User: The target is 7,8-dihydroneopterin aldolase from Alteromonadaceae.

Target sequence: MDKIHIEGLEVFALIGVYDWEREHQQRLIVDVELCADLSMAAQTDNVDNTLNYAQIAQGIKDFAAKSQFKLIEALASHMVDWLLQSFPMLKKVRLKLSKPDILANAKNVAVEFTKEQTL

Starting nanobody, numbered sequentially along the chain: QLQLVESGGGLVQAGGSMRLSCAASGSIIDMMVGWHRQAPGKQRELVAAINIQGYGYDDSVKGRFTISRDNTKNTVYLQMNSLKVEDTAVYYCARPVMIDLRLKAYWGQGTQVTVSS

Computed backbone of the complex, before any changes:
Amino acid sequence: MDKIHIEGLEVFALIGVYDWEREHQQRLIVDVELCADLSMAAQTDNVDNTLNYAQIAQGIKDFAAKSQFKLIEALASHMVDWLLQSFPMLKKVRLKLSKPDILANAKNVAVEFTKEQTL
Amino acid sequence: QLQLVESGGGLVQAGGSMRLSCAASGSIIDMMVGWHRQAPGKQRELVAAINIQGYGYDDSVKGRFTISRDNTKNTVYLQMNSLKVEDTAVYYCARPVMIDLRLKAYWGQGTQVTVSS
């Protein structure tokens, strides 16, 4: 199955349970694998046969900016649902959402969800 | 709330063609509409979906079925060609939506498609 990768996408969201976390948006990192059949795009060299990566990236940023989830698990899971309902061409999405500064003694904390198209 | 009404089902011989319609009570421009089917004794499965961003098909119908939409009639169509007996099912149109950032689906009543050998 063919894949498009968007790596290291910076997003801003209200996230966390503490009052100071709810006062300002926090920086998170999205890594996403978009699984689709890209054979027609590869064969025809026609942009109409592939996914619009810039639009997807902007949509991910906008979803995060509008969200009010407390847990990165909830944000990531619902973000995947949004991607699948927004882009019928997608067969499967794997999304990792990172909050690098959550633990002082760790390089990163991330959650990852994988869902298939059933919409 | 938006209502979906399927029509166009019936009896057809194998190898034949049929077009299903999903009429919406309001604008479909900014929404995804999907066709699903449920054969006797099986789970409901996605067949095809369409929105302004594009369309997608289940592999079992690719090349035989075509999904399309008419925004002026608020209607989504499923053109089914080269029909096989295994395409026999109740066909539902559905509209997934994000309400309060949670996924919800609204379903039509279903239309029976029967393919005879």
């Amino acid at each position: 199955m063919d894949k498009i990768h968007i790596e290291g996408l910076e997003v801003f969201a209200l996230i966390g349970v503490y009052d100071w976390e709810r006062e300002h948006q926090q920086r998170l990192i999205v890594d996403v694998e978009l699984c689709a059949d890209l054979s027609m795009a590869a064969q025809t060299d026609n942009v109409d046969n592939t996914l619009n990566y810039a639009q997807i990236a902007q949509g991910i940023k906008d979803f995060a900016a509008k969200s009010q989830f407390k847990l990165i698990e909830a944000l990531a899971s619902h973000m995947v649902d949004w991607l699948l309902q927004s882009f019928p061409m997608l067969k499967k999405v794997r999304l990792k959402l990172s909050k690098p500064d959550i633990l002082a003694n760790a390089k990163n904390v991330a959650v990852e969800f994988t869902k298939e198209q059933t919409l | 709330q938006l209502q979906l009404v399927e029509s166009g089902g019936g009896l057809v011989q194998a190898g034949g063609s049929m077009r299903l319609s999903c009429a919406a009570s309001g604008s479909i421009i900014d929404m995804m509409v999907g066709w699903h089917r449920q054969a006797p004794g099986k789970q409901r499965e996605l067949v095809a979906a369409i929105n302004i961003q594009g369309y997608g098909y289940d592999d079992s119908v690719k090349g035989r079925f075509t999904i399309s939409r008419d925004n002026t009639k608020n209607t989504v169509y499923l053109q089914m060609n080269s029909l096989k007996v295994e395409d026999t099912a109740v066909y539902y149109c559905a509209r997934p939506v994000m309400i309060d950032l949670r996924l919800k689906a609204y379903w039509g009543q279903g239309t029976q498609v029967t393919v005879s050998s």

Advisor: All structures and binding effects here are computed rather than measured, and they may be mistaken.

User: Does Pro96Ala make the nanobody bind more tightly or more loosely?

Advisor: More tightly, by prediction, so it becomes the running best. In CDR3, Pro96 rests against the target's Gln85 and Leu119. Alanine keeps the Leu119 contact and hydrogen-bonds to Gln85 through its backbone. The binder's Asn51 also gains a bond to the Gln85 backbone, while its Met98 loses touch with that residue. Removing the rigid ring may let the loop settle against the target helix.

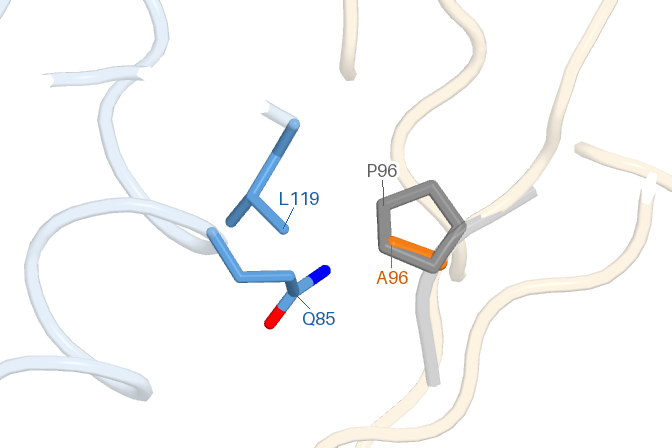
Pro96Ala beside target Gln85 and Leu119, with the old side chain gray, the new one orange and target residues blue. The close-ups each come from a single predicted structure, whose polar contacts are dashed; the text follows the consensus of the predictions, so the two can differ.

User: Does Asn51Thr with Leu101Val leave binding unchanged?

Advisor: No, predicted binding drops sharply. In CDR2, Asn51 hydrogen-bonds to the backbone of target Gln85 and Ser86 and touches Pro88. In CDR3, Leu101 lies against target Phe63, Lys66, Ser67 and Phe69. The variant cannot be placed reliably on the target. Both replacements are shorter and may fail to reach their partners, but their effects cannot be separated.

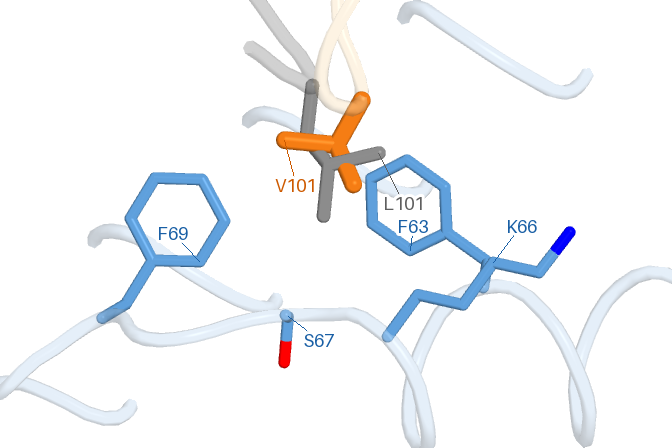
Leu101Val with target Phe63, Lys66, Ser67 and Phe69.

User: Should Ala96Val bind worse than the running best?

Advisor: Yes, it is expected to bind worse. Valine touches target Gln85 and Leu119, but the backbone hydrogen bond to Gln85 disappears. A side chain that branches so near the backbone may fit awkwardly here, and alanine stays.

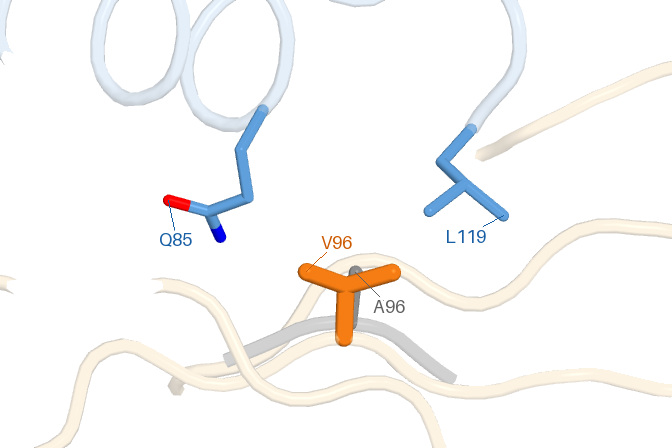
Ala96Val with target Gln85 and Leu119.

User: Choose one label for Ile50Tyr: beneficial, detrimental or neutral.

Advisor: Detrimental, and strongly so in the prediction. Ile50 in CDR2 only grazes target Pro88, and the tyrosine variant has no dependable binding arrangement. So slight a contact does not explain the loss, though the large ring might disturb the nanobody's own packing.

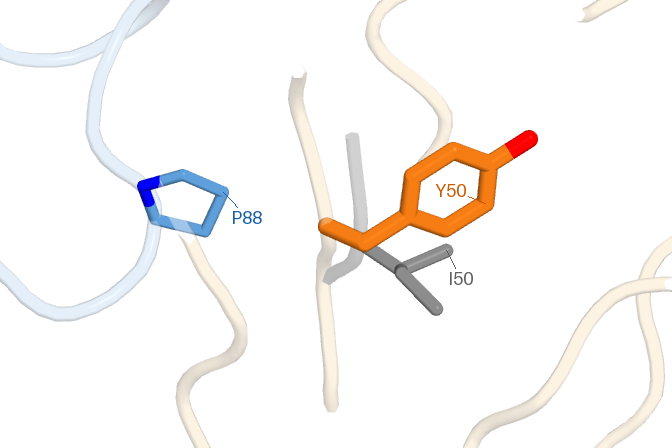
Ile50Tyr near target Pro88, with the variant laid onto the earlier design's pose.

User: Would ordering Ile50Tyr with Ala96Asn give me a better binder?

Advisor: No, a far worse one is predicted. The mutations alter the binder beside target Pro88 and where Ala96 meets target Gln85 and Leu119, and no trustworthy complex emerges. Ile50Tyr is already very damaging alone, so this step says little about asparagine.

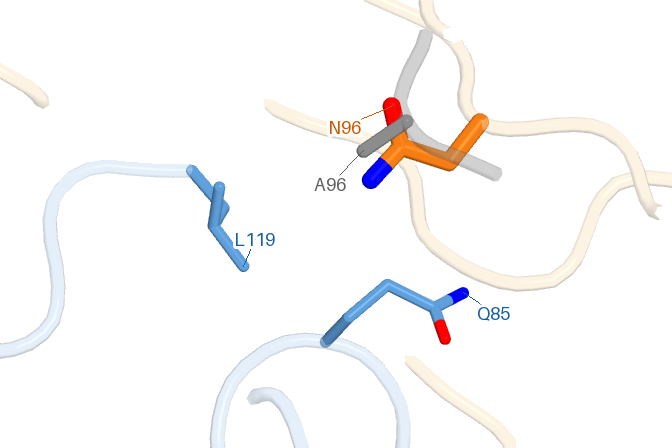
Ala96Asn near target Gln85 and Leu119, with the variant laid onto the earlier design's pose.

User: Does Asn51Thr with Tyr55Phe bind more tightly or more loosely than the running best?

Advisor: Much more loosely, as modelled, and its position on the target is uncertain. Tyr55 in CDR2 only brushes target Pro88 and Met89, whereas the binder's Asn51 bonds to the target backbone. Asn51Thr is shared with the second step, making loss of the amide the likelier cause, although it is not isolated.

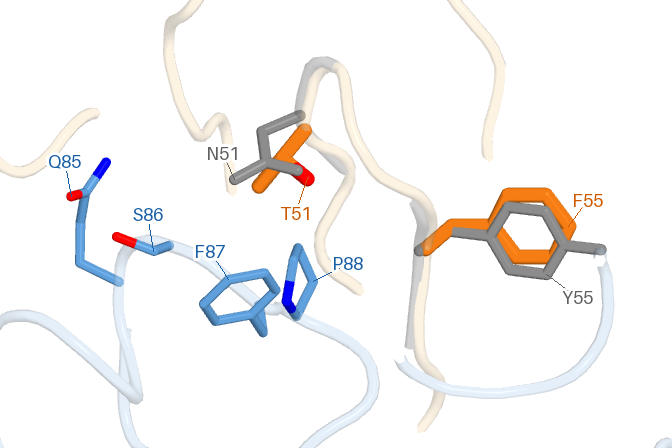
Asn51Thr and Tyr55Phe with target Gln85, Ser86, Phe87 and Pro88.

User: Does Met31Asp with Tyr55Thr leave binding unchanged?

Advisor: No, computed binding goes up, and both mutations join the running best. Before and after, position 31 in CDR1 only skims target Gln85, as position 55 does target Pro88 and Met89. The binder's Met98 regains contact with target Gln85. Smaller polar side chains may suit these edge positions, but the contacts explain little and neither mutation can take the credit alone.

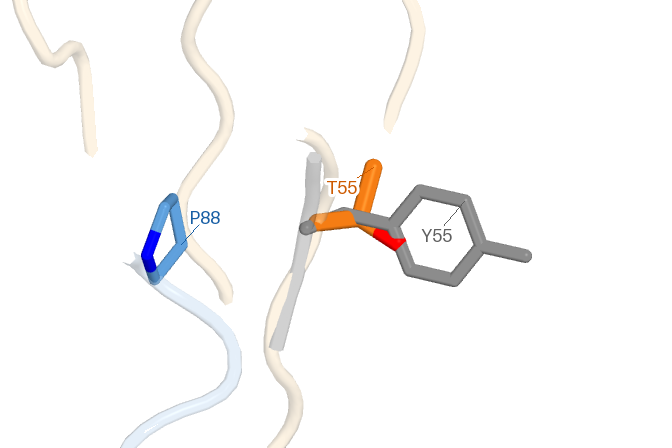
Tyr55Thr beside target Pro88.

User: Should Gly54Asn bind worse than the running best?

Advisor: Yes, far worse according to the prediction. Gly54 in CDR2 makes only glancing contact with target Pro88, and the variant cannot be positioned with confidence. Glycine takes little room and permits unusual backbone angles, either of which this loop may need.

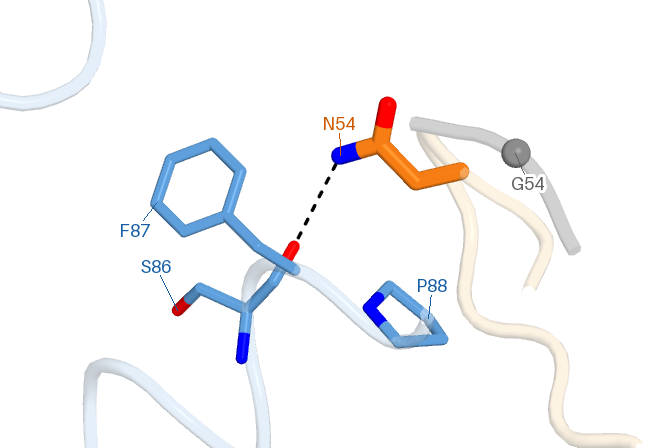
Gly54Asn with target Ser86, Phe87 and Pro88.

User: Is Leu101Trp beneficial, detrimental or neutral?

Advisor: Detrimental, with a large predicted loss. Tryptophan meets the same target residues as leucine: Phe63, Lys66, Ser67 and Phe69. However, the binder's neighboring Arg102 loses its contacts with target Phe69 and His78. An aromatic patch does not always have room for another ring, and this one may push the loop out of place.

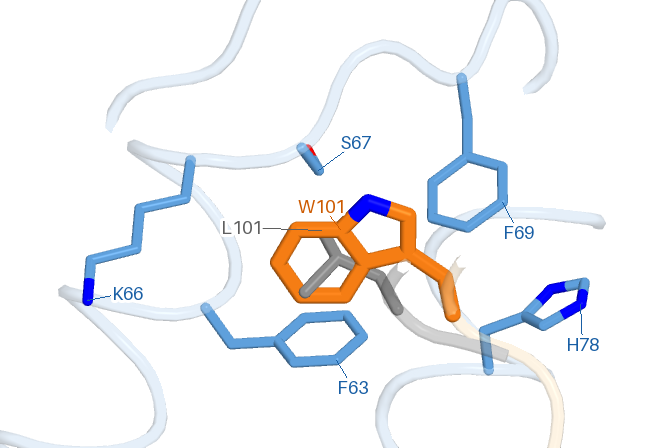
Leu101Trp with target Phe63, Lys66, Ser67, Phe69 and His78.

User: Would ordering Gly56Asp with Asp58Ala give me a better binder?

Advisor: No, it is modelled as a worse one. In CDR2, Gly56 lightly touches target Pro88 and Met89, while aspartate presses on Pro88 and forms a salt bridge with target Lys91. Ala58 gives up a faint contact with that lysine. Meanwhile, binder Asp59 loses its own bridge to the lysine, and binder Leu46 leaves target Gln117 and Thr118. The new charge pair seems to displace an existing one.

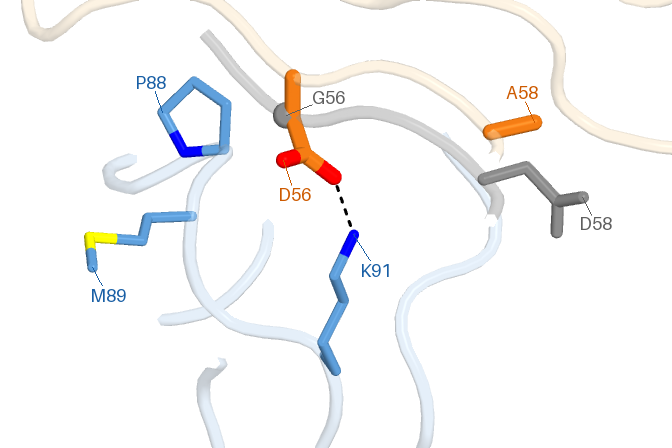
Gly56Asp and Asp58Ala with target Pro88, Met89 and Lys91.

User: Does Ala96Tyr tighten or loosen binding?

Advisor: It loosens predicted binding greatly. Tyrosine still touches target Leu119 but loses the backbone bond to target Gln85. Binder Met32 also comes away from target Pro88 and Leu119, and binder Met98 from target Gln85. These wider losses suggest that the ring wedges the surfaces apart.

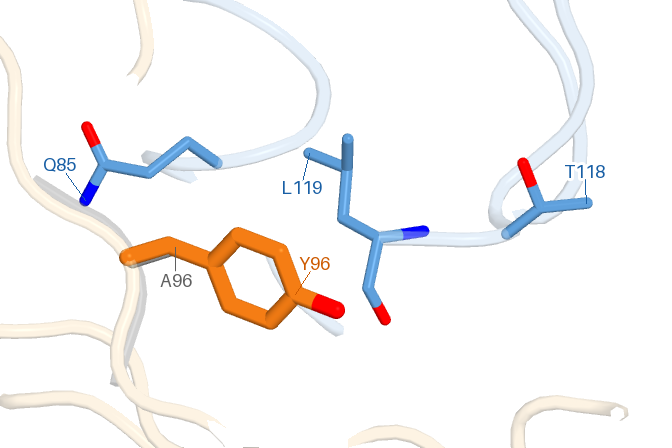
Ala96Tyr with target Gln85, Thr118 and Leu119.

User: Does Ala94Leu with Met98Tyr leave binding unchanged?

Advisor: No, modelled binding falls steeply. In CDR3, Leu94 firms up alanine's marginal contact with target Leu119. Tyr98 keeps methionine's target partners, Trp82 and Gln85, adds Phe63 and Asp81, and bonds to the His78 backbone. Binder Gln53 also reaches target Ser86. Yet binder Leu46 loses target Thr118, and binder Arg102 loses target Phe69. The added bulk may strain the overall fit, though neither mutation is isolated.

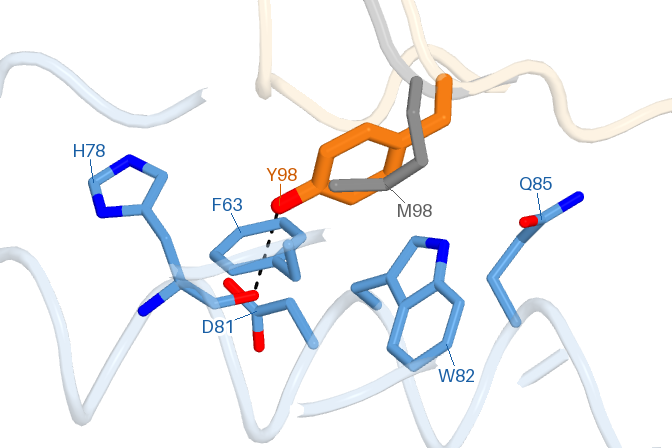
Met98Tyr with target Phe63, His78, Asp81, Trp82 and Gln85.

User: Should Asn51Glu with Leu101Ile bind worse than the running best?

Advisor: Yes, it is predicted to be much worse, and no reliable complex is available to inspect. Glutamate cannot donate hydrogen bonds to the backbone of target Gln85 and Ser86 as asparagine can. Isoleucine changes the shape presented to target Phe63 and Phe69. Either could contribute.

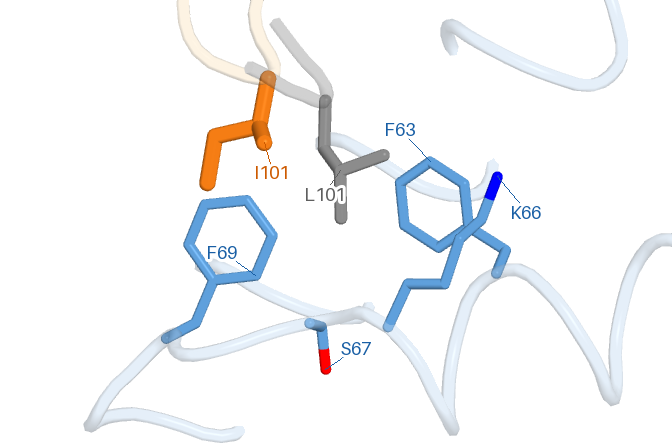
Leu101Ile near target Phe63, Lys66, Ser67 and Phe69, with the variant laid onto the earlier design's pose.

User: Which label fits Val33Leu with Asn51Met: beneficial, detrimental or neutral?

Advisor: Detrimental, by a wide computed margin. Val33 in CDR1 scarcely reaches target Leu119, and methionine lacks the amide with which Asn51 holds the target backbone. The new contacts are too uncertain to describe. Another large loss involving binder position 51 points toward that amide, although a second mutation again clouds the inference.

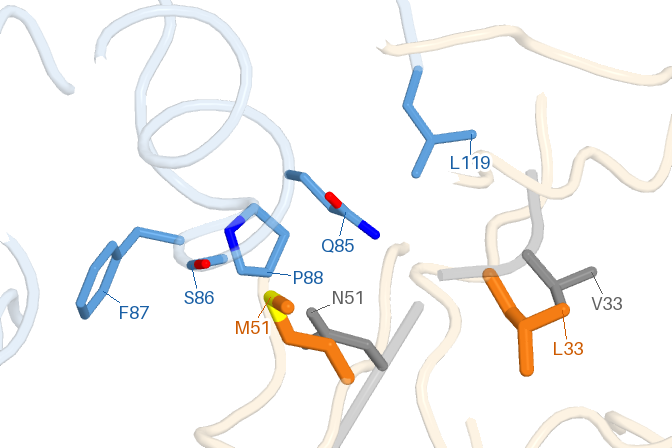
Asn51Met and Val33Leu with target Gln85, Ser86, Phe87, Pro88 and Leu119.

User: Would ordering Met32Thr give me a better binder?

Advisor: No, an equivalent one is expected, so the running best stays. Met32 in CDR1 lies against target Gln85, Pro88 and Leu119. Threonine concentrates on Gln85, hydrogen-bonding to its backbone and side chain, while binder Met98 loses contact there. The polar gains appear to balance the lost packing.

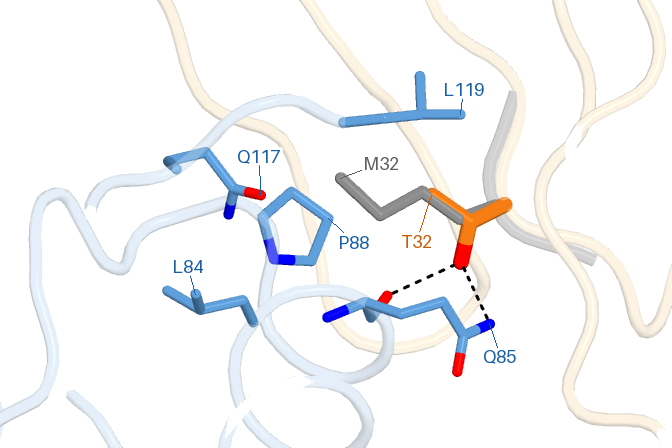
Met32Thr with target Gln85, Pro88 and Leu119.

User: Does Thr55Lys bind more tightly or more loosely?

Advisor: Neither; it is predicted to bind about as well, and threonine stays. Both side chains merely brush target Pro88 and Met89, which suggests that this edge position can accommodate extra length and charge.

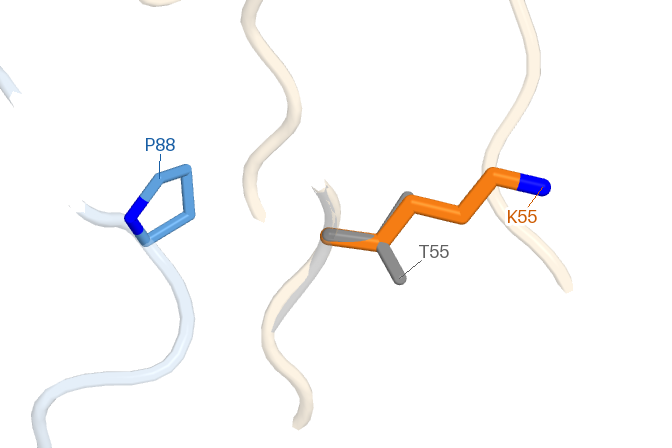
Thr55Lys beside target Pro88.

User: Does Met32Thr with Ala105Arg leave binding unchanged?

Advisor: No, predicted binding improves, and both mutations enter the running best. Ala105 in CDR3 has no lasting target contact, whereas arginine hydrogen-bonds to target Thr118 and the Leu119 backbone and lies against Leu119. Thr32 again bonds to target Gln85, this time retaining Leu119. Binder Ala49 gains contact with that leucine as binder His36 loses it, and binder Met98 leaves target Gln85. Since Met32Thr alone is neutral, the gain probably comes from arginine's long polar reach, by itself or together with threonine.

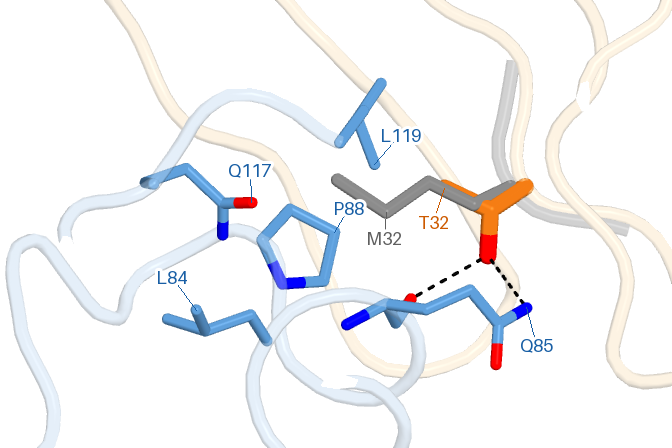
Met32Thr with target Leu84, Gln85, Pro88, Gln117 and Leu119.

User: Should Gln53Arg with Met98Phe bind worse than the running best?

Advisor: Yes, worse by prediction. In CDR2, Arg53 keeps glutamine's contact with target Phe87, adds Gln55 and Ser86, and bonds to the Ser86 backbone. Phe98 extends beyond target Trp82 to Phe63, Asp81 and Gln85, while binder Leu103 loses target Asp81. The contacts do not clearly explain the decline. A ring at 98 may crowd CDR3, but both aromatic substitutions come with another mutation.

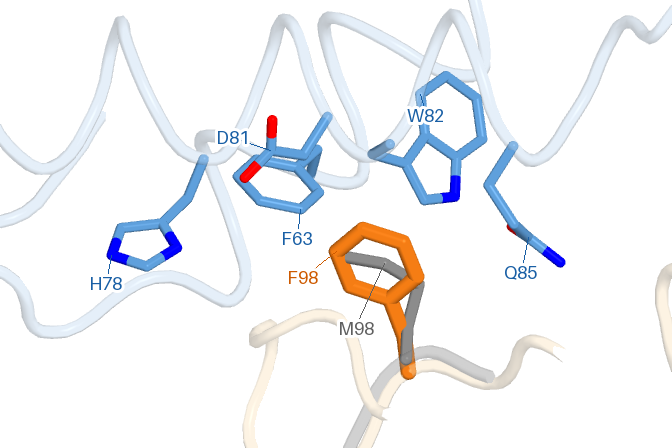
Met98Phe with target Phe63, His78, Asp81, Trp82 and Gln85.

User: Choose one label for Ala96Asn alone: beneficial, detrimental or neutral.

Advisor: Neutral in the prediction, so alanine stays. Asparagine loses the backbone bond and only grazes target Gln85 and Leu119. Binder Thr32 loses packing against both, and binder Ala49 against Leu119. In exchange, binder Met98 reaches target Gln85 and binder Leu103 reaches target Leu119. Neighbors apparently compensate, so that backbone bond is dispensable in this setting.

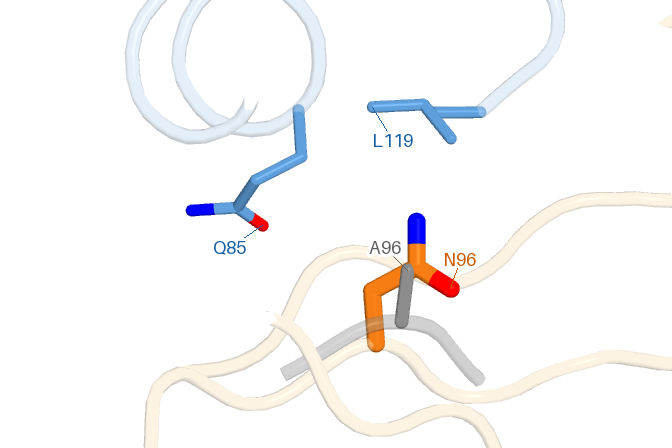
Ala96Asn with target Gln85 and Leu119.

User: Which design is best overall?

Advisor: The one carrying Met31Asp, Met32Thr, Tyr55Thr, Pro96Ala and Ala105Arg. It is predicted to bind far better than the start, and its interface is modelled with confidence.

Final sequence: QLQLVESGGGLVQAGGSMRLSCAASGSIIDDTVGWHRQAPGKQRELVAAINIQGTGYDDSVKGRFTISRDNTKNTVYLQMNSLKVEDTAVYYCARAVMIDLRLKRYWGQGTQVTVSS

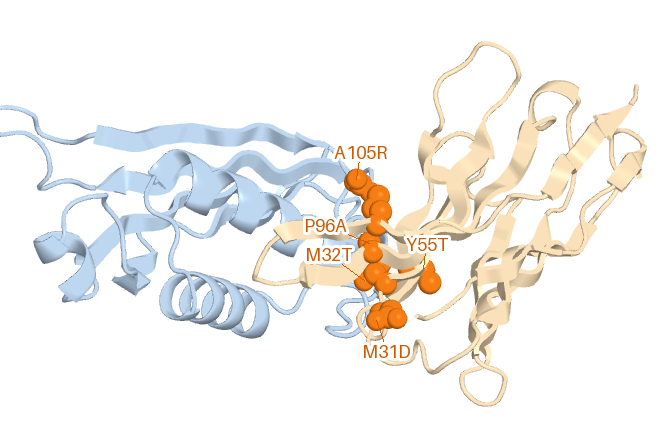
The whole final complex, with the target pale blue, the binder pale orange and side chains that differ from the start as orange spheres.

User: What does this target want from a binder?

Advisor: The predictions favor compact polar partners for the target helix at Gln85 and Ser86. Binder Asn51 looks especially worth keeping, though it is only ever replaced alongside another mutation. Binder position 32 accepts threonine or methionine. Position 96 favors alanine over proline, valine and tyrosine, and tolerates asparagine in the final design.

At the target's terminal Thr118 and Leu119, the favored design offers a long hydrogen-bond donor, Arg105, with nonpolar packing from Leu46 and Ala49. It sets Leu101 against target Phe63 and Phe69, Arg102 against target Phe69 and His78, and flexible Met98 against target Trp82. Its framework Asp59 and Lys62 pair with the opposite charges of target Lys91 and Asp37. At the binder's edge, position 55 takes threonine or lysine.

The predictions argue against large rings at binder positions 50, 96 and 101, and possibly 98. They also disfavor asparagine in place of Gly54 and moving the acid from 58 to 56. Added contacts can accompany weaker predicted binding, so judge a mutation by what its neighbors lose as well as by what it gains.